# Fitting an antibody to a thioesterase-like domain

An aspartate on a target loop, flanked by an asparagine and an arginine, meets both antibody chains. The target is a fluoroacetyl-CoA-specific thioesterase-like domain-containing protein from the Terrabacteria group. Every structure and binding effect here is computed, not measured.

Target: MLSAGTTNTEEIMVSDSNTALSMGSGTLRVFATPAMIALMEGTAAQSVEPLLEKGQTTVGTEISIKHVSASPVGAHIRCESTLTEVNDRALTFEVKAYDNAGLIGEGTHHRFIVDAAKFYKKATGKLA

Starting antibody Fv: VH: QVQLQESGPELVKPGASVKISCKASGYSFSMDAFSWVKQSNGKSLEWIGIIYTLFDDSNYNQKFKGKATLTVDQASSTAYMQLNSLTSEDSAVYYCVRAHINSLTGMYWGQGTTLTVSS VL: DIVLTQSPSSIYASLGERVTLTCKASQDIEGNLNWFQQKPGKSPKTLIYRASTLFDGVPSRFSGGGSGQDYSLTISSLEFEDIGIYYCLQTRKSPYTFGGGTRLEIK

Predicted complex (target, then binder):
């Protein structure tokens, strides 16, 4: 049942594939902010995907986070999402990420329930 | 300050169509959702439907499917509702209601458009 | 459809009195309840969203509460300008639905 209080946890290891250097978001071999955001969005999206009606998915509409600590290659990153509000098709999440030493990022993420086929068709229609 | 300006009152014949506009000002139009509400006899309130500007996507109250069509025009920051096949039962005041797509919070009401369908 | 039942249908109260209106939903709406006021001949004005959050510019004598199926709106000290009809509206699920209204008048 889709309701406020739904949670999820996802984990990833910092590797040379997700550092700021490799992703082009900075020069250091530390966990990239875009990689943390991708993990946060994915954790939130997956938390609700099984609870949606057939043919539905969610799309992100906003994310606002702070990345407050750097993590080196080899660190384990754990992301937790909490669905804090459900207002019809509008979903609000709290997202937090941790490394071996503690909190590395947190913020608010908004997602919206859409019909997957209809949404995709509208998006590809921009190229027609 | 968020402001909504609906089009003026309409007097129309049965069987005609009408298009009511709702011009928005202030914050970002693309992140808005617009509901339309019918008020009959100054009391009875019915939600007609909602359009999400970002997706140009609408949900309708089943009661109004086929009667109402919701659209948006981002260039003019205007939401529209077209009502078709008008009857005397469609005579009412129609409100546009603006909310932010994230959490549908902070509803702002337009001034209302009076529609009179003369028999 | 989610049914909202407002009570009482009418309130006659004196200036300065504490007034409480209720709105009961036919199912859990998880705090997705809005309150708005409509004065005679005027468009509605939102007072409360998300059950308890005061809308911008609304006097602090208004407050909202409740959860699940049971919600309330309180005016801590009634003023003459508070005369009007008060409606609740749920946005948890489409179709969005309104309560029948509570008419508030001064004795």
């Amino acid at each position: 049942m889709l309701s406020a209080g739904t949670t999820n946890t996802e984990e990833i290891m910092v590797s040379d594939s997700n550092t700021a250097l490799s992703m082009g978001s900075g020069t250091l071999r530390v966990f990239a902010t875009p990689a943390m955001i991708a993990l946060m969005e994915g954790t939130a999206a997956q938390s609700v995907e099984p609870l949606l009606e057939k043919g539905q998915t969610t799309v992100g509409t906003e994310i606002s986070i702070k990345h407050v600590s750097a993590s080196p290659v080899g660190a384990h990153i754990r992301c937790e999402s909490t669905l804090t509000e459900v207002n019809d098709r509008a979903l609000t999440f709290e997202v937090k990420a941790y490394d071996n030493a503690g909190l590395i990022g947190e913020g608010t993420h908004h997602r919206f329930i859409v019909d997957a086929a209809k949404f995709y068709k509208k998006a590809t229609g921009k190229l027609a | 300050q968020v402001q909504l300006q609906e089009s003026g009152p309409e007097l129309v014949k049965p069987g005609a169509s009408v298009k009511i506009s709702c011009k928005a000002s202030g914050y970002s139009f693309s992140m808005d959702a617009f509901s339309w509400v019918k008020q009959s006899n100054g009391k009875s309130l019915e939600w007609i439907g909602i359009i999400y500007t970002l997706f140009d996507d609408s949900n309708y109250n089943q009661k109004f499917k086929g009667k109402a069509t919701l659209t948006v025009d981002q260039a003019s920051s205007t939401a529209y509702m077209q009502l078709n096949s008008l009857t005397s039962e469609d005579s009412a005041v129609y409100y546009c209601v603006r909310a932010h797509i994230n959490s549908l919070t902070g509803m702002y009401w337009g001034q209302g458009t009076t529609l009179t369908v003369s028999s | 459809d989610i049914v909202l039942t407002q009570s009482p249908s009418s309130i006659y109260a004196s200036l300065g009195e504490r007034v409480t209106l209720t709105c009961k939903a036919s199912q859990d709406i998880e705090g997705n309840l809005n309150w708005f006021q409509q004065k005679p001949g005027k468009s509605p004005k939102t007072l409360i969203y998300r059950a308890s959050t005061l809308f911008d510019g609304v006097p602090s004598r208004f407050s909202g509460g409740g959860s699940g199926q049971d919600y309330s709106l309180t005016i801590s000290s009634l003023e003459f300008e508070d005369i009007g009809i008060y409606y609740c509206l749920q946005t948890r699920k489409s179709p969005y639905t309104f309560g029948g209204g509570t008419r508030l008048e001064i004795k």

HC and LC mark the antibody's heavy and light chains, each numbered sequentially, and unmarked residues are the target's. Each variant is compared with the running best, initially the starting design.

## Variant 1

Q: HC Tyr52 hydrogen-bonds to Asp88 and rests against Arg89 and Phe112, HC Ile101 touches Phe112, and LC Glu30 meets Ser3 and Ala4. What follows from HC p.Tyr52Arg/p.Ile101Met with LC p.Glu30Gln?

A: Predicted binding is much weaker. HC Arg52 pairs with Asp88 but sits near Arg89, where repulsion may offset the gain. HC Met101 keeps Phe112, and LC Gln30 bonds to Leu2's backbone instead of Ala4's.

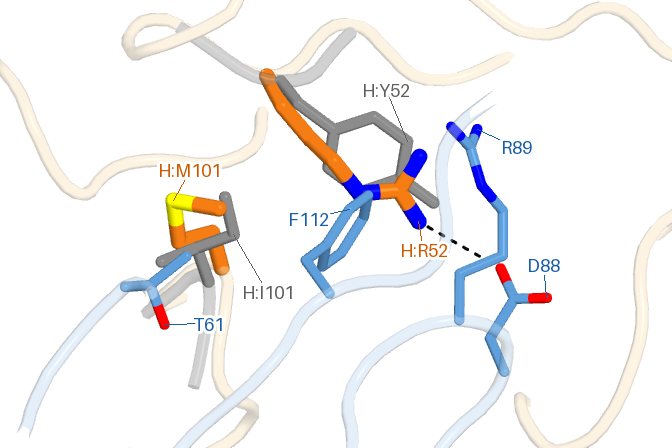
HC p.Tyr52Arg/p.Ile101Met near Asp88, Arg89 and Phe112, with old side chains gray, new ones orange and target residues blue. In every panel, a dashed line is a polar contact in that particular model; the text follows the consensus of the predictions, so the two can differ.

## Variant 2

Q: HC Ile101 leans on Phe112, while LC Asn32 bonds to Val86's backbone and touches Asn87. How does HC p.Ile101Asn with LC p.Asn32Asp fare?

A: It is a far poorer predicted binder, with no reliable placement on the target. Losing a hydrophobic partner for Phe112 and adding charge near Glu85 are possible causes.

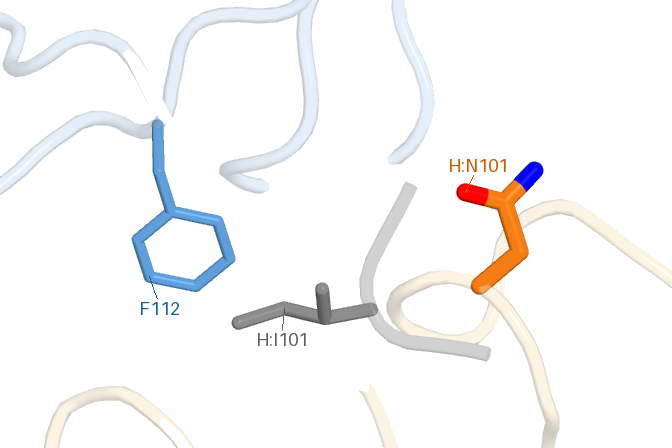
HC p.Ile101Asn beside Phe112, with the variant laid onto the earlier design's pose.

## Variant 3

Q: HC Phe55 nestles among Val59, Phe112, Val114 and Phe119, HC Asp57 pairs with Arg89 and Lys118, and HC Leu104 touches Asn87. What does HC p.Phe55Met/p.Asp57Lys/p.Leu104Phe do?

A: The calculation strongly disfavors it and finds no convincing arrangement. A lysine facing positively charged residues is a plausible culprit.

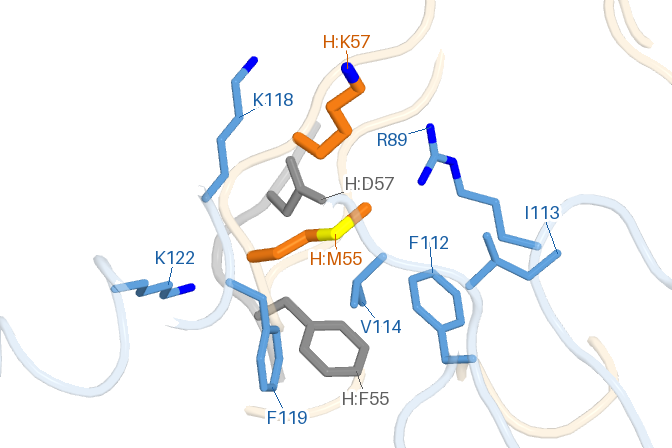
HC p.Phe55Met/p.Asp57Lys near Arg89, Phe112, Lys118 and Phe119.

## Variant 4

Q: HC Tyr52 contacts Asp88, Arg89 and Phe112, while HC Asp56 grazes Lys122 and LC Ser94 grazes Asp88. What about HC p.Tyr52His/p.Asp56Glu with LC p.Ser94Asp?

A: This variant is predicted to bind far worse, and its placement is uncertain. The smaller ring may fit poorly, or LC Asp94 may repel Asp88.

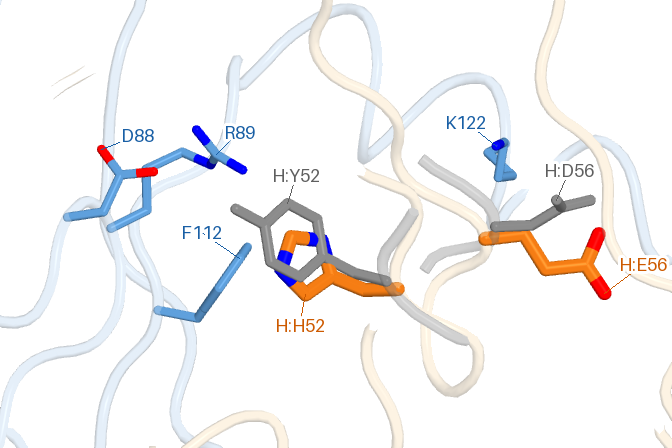
HC p.Tyr52His/p.Asp56Glu near Asp88, Arg89, Phe112 and Lys122.

## Variant 5

Q: HC Asp56 brushes Lys122, and HC Asp57 forms salt bridges with Arg89 and Lys118. What comes of HC p.Asp56Trp/p.Asp57Trp?

A: The pair is predicted to weaken binding greatly. HC Trp56 lies against Lys122, and HC Trp57 against Asp88 and Arg89. This packing apparently cannot replace the salt bridges.

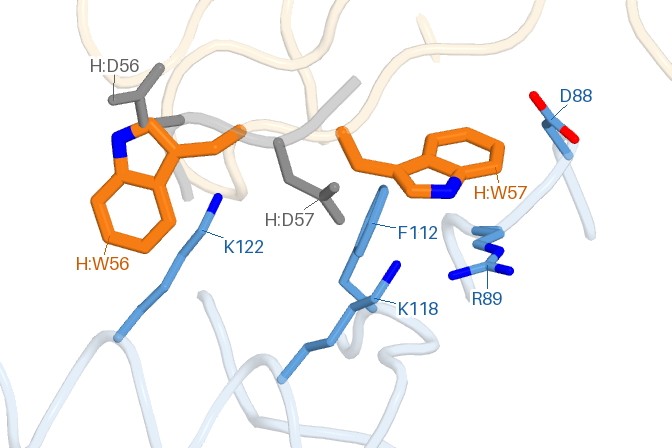
HC p.Asp56Trp/p.Asp57Trp near Asp88, Arg89, Lys118 and Lys122.

## Variant 6

Q: HC Tyr52 meets Asp88, Arg89 and Phe112, and HC Ser103 makes a backbone hydrogen bond with Asn87. How does HC p.Tyr52Leu/p.Ser103Leu compare?

A: Predicted binding is far weaker, and no dependable complex emerges. Every replacement of HC Tyr52 so far fares badly, hinting that its ring fits well, though other swaps always accompany it.

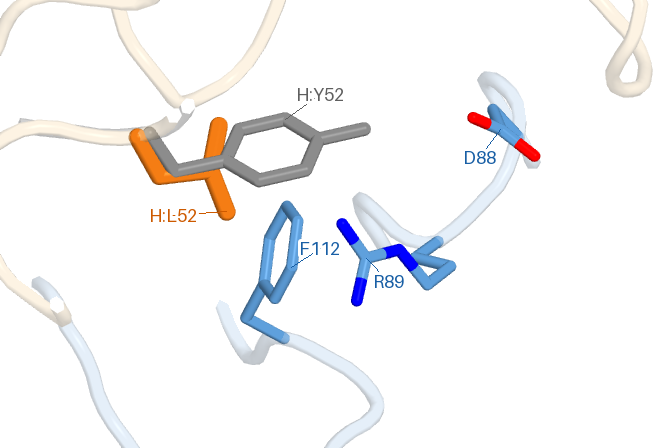
HC p.Tyr52Leu near Asp88, Arg89 and Phe112.

## Variant 7

Q: HC Ile101 touches Phe112, while LC Arg92 lies against Val86 and bonds to the backbones of Leu2 and Asp88. What happens with HC p.Ile101Glu and LC p.Arg92Ser?

A: The calculation heavily disfavors them and cannot place the antibody with confidence. Glutamate probably suits Phe112 poorly, and serine lacks arginine's reach.

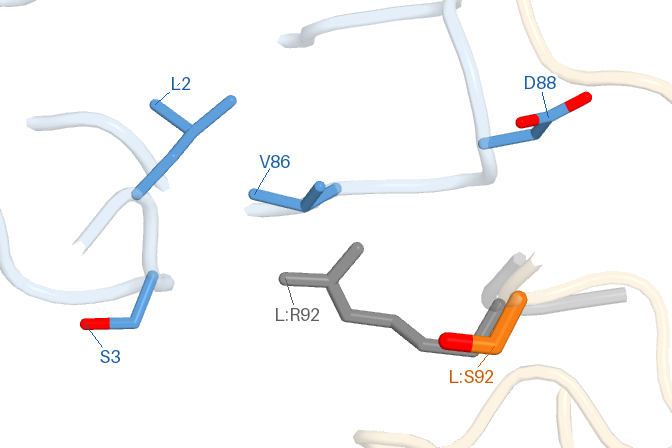
LC p.Arg92Ser near Leu2, Ser3, Val86 and Asp88.

## Variant 8

Q: HC Gly106 has no steady target contact, and LC Tyr96 both packs and hydrogen-bonds with Asp88. What does HC p.Gly106Lys with LC p.Tyr96Phe bring?

A: It is predicted to bind better and becomes the running best. LC Phe96 keeps the packing without the hydrogen bond, and HC Lys106 finds no steady partner. New backbone bonds join HC Leu104 and LC Thr91 to Asn87, and LC Ser94 to Asp88, while HC Ser103 loses its own. The loops may settle more snugly.

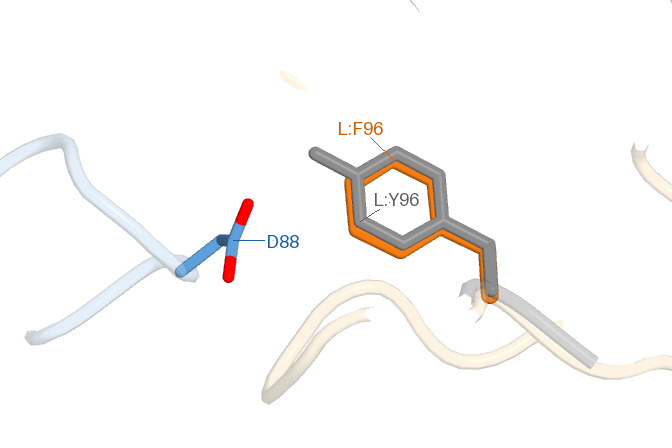
LC p.Tyr96Phe beside Asp88.

## Variant 9

Q: HC Phe55 covers Val59, Phe112, Val114 and Phe119, while HC Ser103 just reaches Asn87. How does HC p.Phe55Met/p.Ser103Asp perform?

A: Predicted binding is weaker. HC Met55 loses Val59, HC Asp103 adds no firm contact, and hydrogen bonds to Asn87 disappear elsewhere. Methionine may cover this patch less fully than a ring.

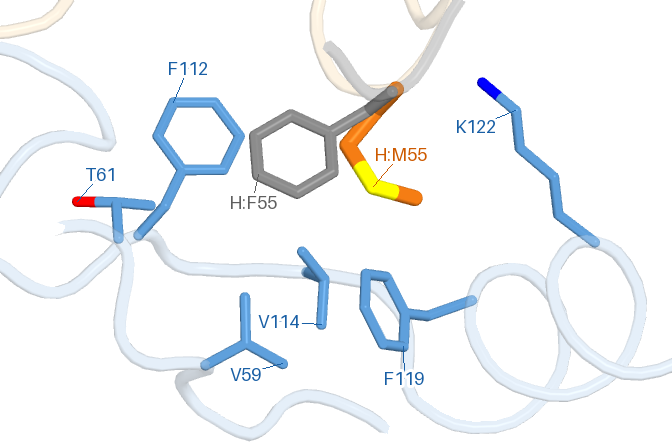
HC p.Phe55Met near Val59, Phe112, Val114 and Phe119.

## Variant 10

Q: HC Leu104 holds Asn87 through packing and a backbone bond, whereas LC Phe55 has no steady target contact. What follows from HC p.Leu104Gly with LC p.Phe55Ala?

A: Predicted binding is about unchanged, so the running best stays. HC Gly104 only skims Glu85 and Asn87, but HC Ser103 now meets Asn87, Ala90 and Thr92, perhaps compensating.

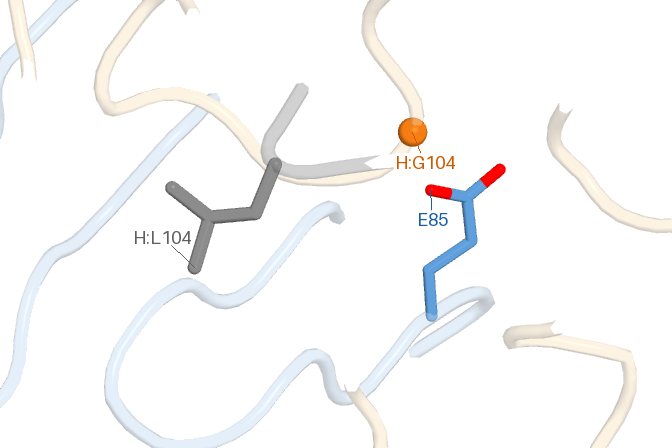
HC p.Leu104Gly near Glu85, with the old binder laid onto the new pose.

## Variant 11

Q: LC Arg50 forms a salt bridge with Glu85, and LC Lys93 grazes Asp88. What does LC p.Arg50His/p.Lys93Arg do?

A: It is a comparable predicted binder and is not adopted. LC His50 packs and hydrogen-bonds with Glu85, possibly standing in for the salt bridge, while LC Arg93 stays peripheral. HC Asn102 loses its bonds to Thr61 and Glu62 without evident cost.

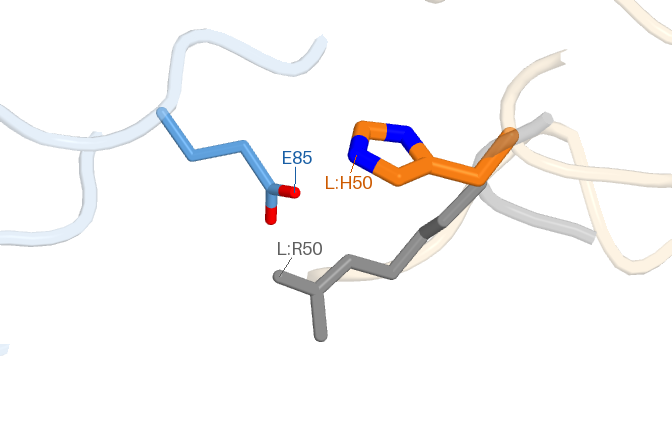
LC p.Arg50His beside Glu85.

## Variant 12

Q: HC Asp57 pairs with Arg89 and Lys118, and LC Phe96 rests on Asp88. What about HC p.Asp57Tyr with LC p.Phe96Ile?

A: These swaps are predicted to weaken binding sharply. HC Tyr57 reaches Arg89, Phe112, Val114 and Asp115's backbone but forfeits the salt bridges, and LC Ile96 loses steady contact. Either loss could be responsible.

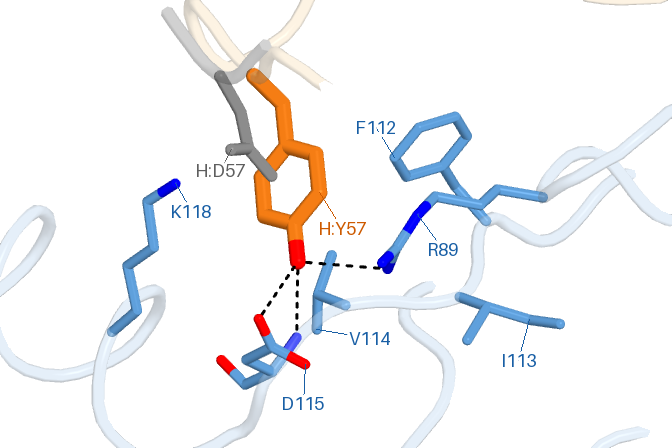
HC p.Asp57Tyr near Arg89, Phe112, Val114, Asp115 and Lys118.

## Variant 13

Q: HC Thr105 brushes Asn87, and LC Phe96 rests on Asp88. How does HC p.Thr105Ser with LC p.Phe96Trp fare?

A: The calculation favors it, making it the running best. HC Ser105 hydrogen-bonds to Asn87, while LC Trp96 both packs and hydrogen-bonds with Asp88. The larger ring may help, since the earlier tyrosine also offers a hydrogen bond, but the swaps' effects cannot be separated.

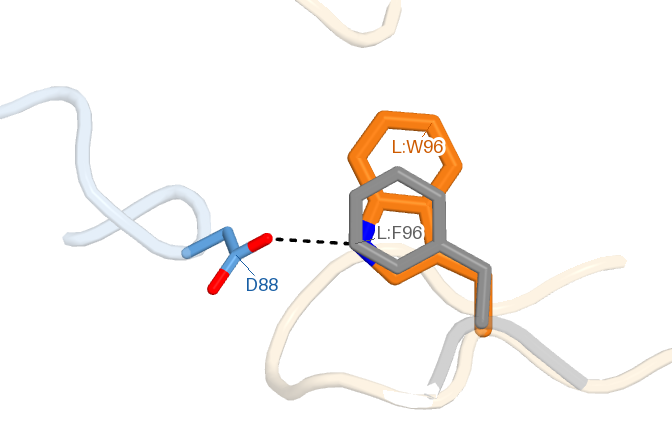
LC p.Phe96Trp beside Asp88.

## Variant 14

Q: HC Thr53 has no steady target contact, LC Asn32 bonds to Val86's backbone, and LC Thr91 bonds to Asn87 and Asp88's backbone. What comes of HC p.Thr53Asn with LC p.Asn32Ala/p.Thr91Ile?

A: Predicted binding is stronger, and all three swaps join the running best. LC Ile91 lies against Asn87 and keeps the backbone bond, LC Ala32 skims Val86 and Asn87, and HC Asn53 remains unengaged. LC Arg50 gains a bond to Asn87 as HC Ser105 loses one. The alanine may make room for closer packing.

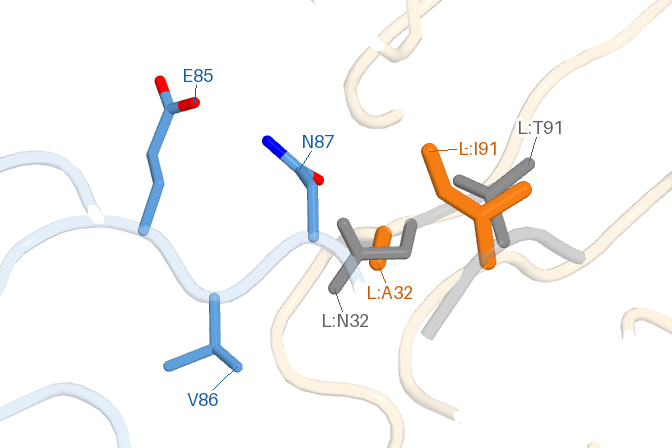
LC p.Asn32Ala/p.Thr91Ile near Glu85, Val86 and Asn87.

## Variant 15

Q: LC Glu30 meets Ser3 and Ala4, LC Lys93 grazes Asp88, and LC Ser94 hydrogen-bonds to it. What happens with LC p.Glu30Ser/p.Lys93Asn/p.Ser94Leu?

A: The result is a much poorer predicted binder. LC Ser30 and LC Asn93 lack steady contacts, LC Leu94 merely presses on Asp88, and LC Arg50 loses its salt bridge. Releasing the target's N-terminal loop may contribute.

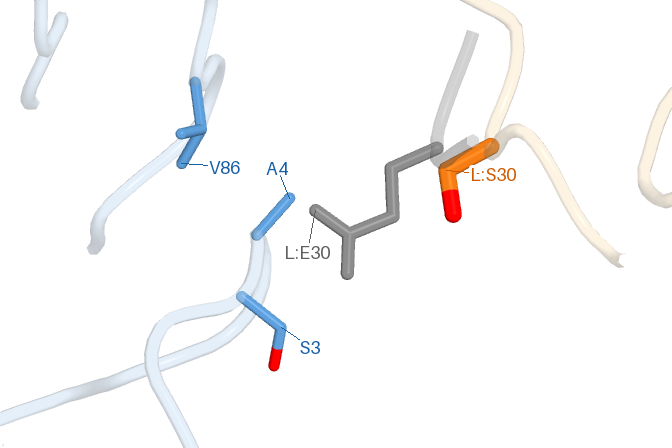
LC p.Glu30Ser near Ser3, Ala4 and Val86.

## Variant 16

Q: LC Arg50 pairs with Glu85 and bonds to Asn87, while LC Ile91 meets Asn87 and Asp88's backbone. How does LC p.Arg50Glu/p.Ile91Ser compare?

A: It is predicted to bind worse. LC Glu50 puts negative charge beside Glu85, probably causing repulsion, and LC Ser91 trades packing against Asn87 for a hydrogen bond.

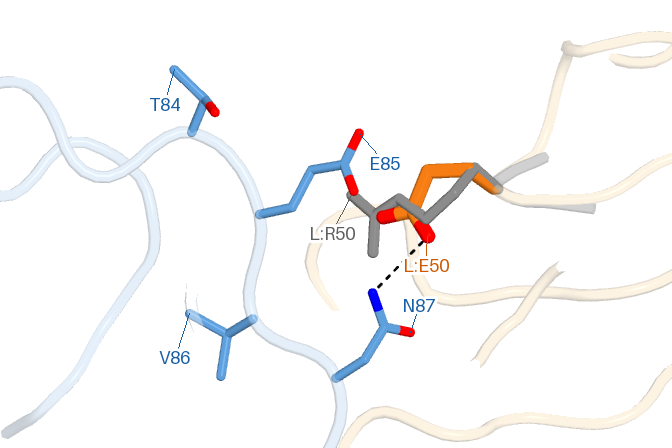
LC p.Arg50Glu near Glu85, Val86 and Asn87.

## Variant 17

Q: HC Asn59 bonds to Arg89, HC Asn102 meets Thr61, Glu62 and His110, and LC Arg50 holds Glu85 and Asn87. What does HC p.Asn59Asp/p.Asn102Ser with LC p.Arg50Ile bring?

A: The calculation disfavors it. HC Asp59 pairs with Arg89 but sits near Asp88. HC Ser102 loses Thr61 while gaining a backbone bond with His110, and LC Ile50 keeps only packing against Glu85. Repulsion and lost polar contacts may share the cost.

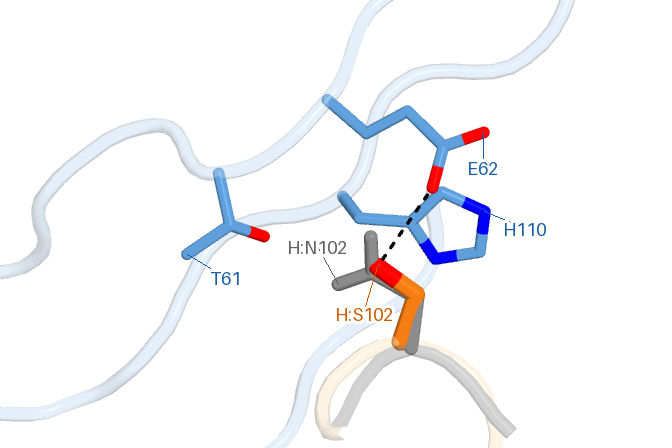
HC p.Asn102Ser near Thr61, Glu62 and His110.

## What this target wants

The overall best is variant 14, predicted to bind far better than the start. It carries HC p.Thr53Asn/p.Thr105Ser/p.Gly106Lys and LC p.Asn32Ala/p.Thr91Ile/p.Tyr96Trp.

Final design: VH: QVQLQESGPELVKPGASVKISCKASGYSFSMDAFSWVKQSNGKSLEWIGIIYNLFDDSNYNQKFKGKATLTVDQASSTAYMQLNSLTSEDSAVYYCVRAHINSLSKMYWGQGTTLTVSS VL: DIVLTQSPSSIYASLGERVTLTCKASQDIEGALNWFQQKPGKSPKTLIYRASTLFDGVPSRFSGGGSGQDYSLTISSLEFEDIGIYYCLQIRKSPWTFGGGTRLEIK

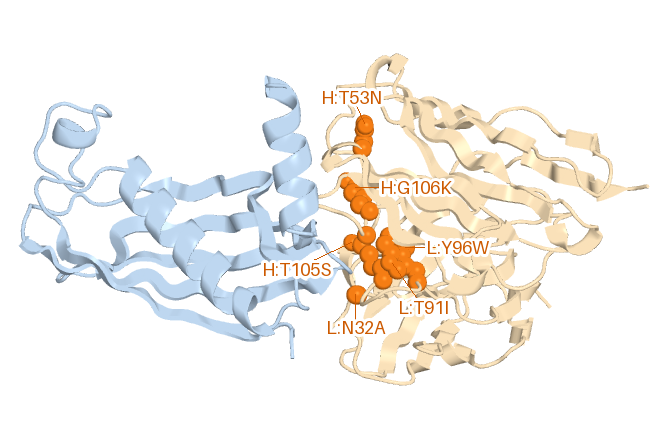
The final complex, with the target pale blue, the binder pale orange and side chains that differ from the start as orange spheres.

No swap is tested alone, so these preferences are inferences. Around Asn87 and Asp88, the predictions favor an aromatic ring at LC 96, tryptophan in the best design, with isoleucine at LC 91 and serine at LC 94. On the hydrophobic patch around Phe112, they favor keeping HC Tyr52, HC Phe55 and HC Ile101.

At the polar edges, they favor an acid at HC 57 for Arg89 and Lys118, and arginine or histidine at LC 50 for Glu85. The long side chains of LC Glu30 and LC Arg92 are retained to reach the N-terminal loop. The predictions disfavor trading the HC 57 salt bridges for bulk and placing like charges together, an easy trap where Asp88 and Arg89 sit side by side.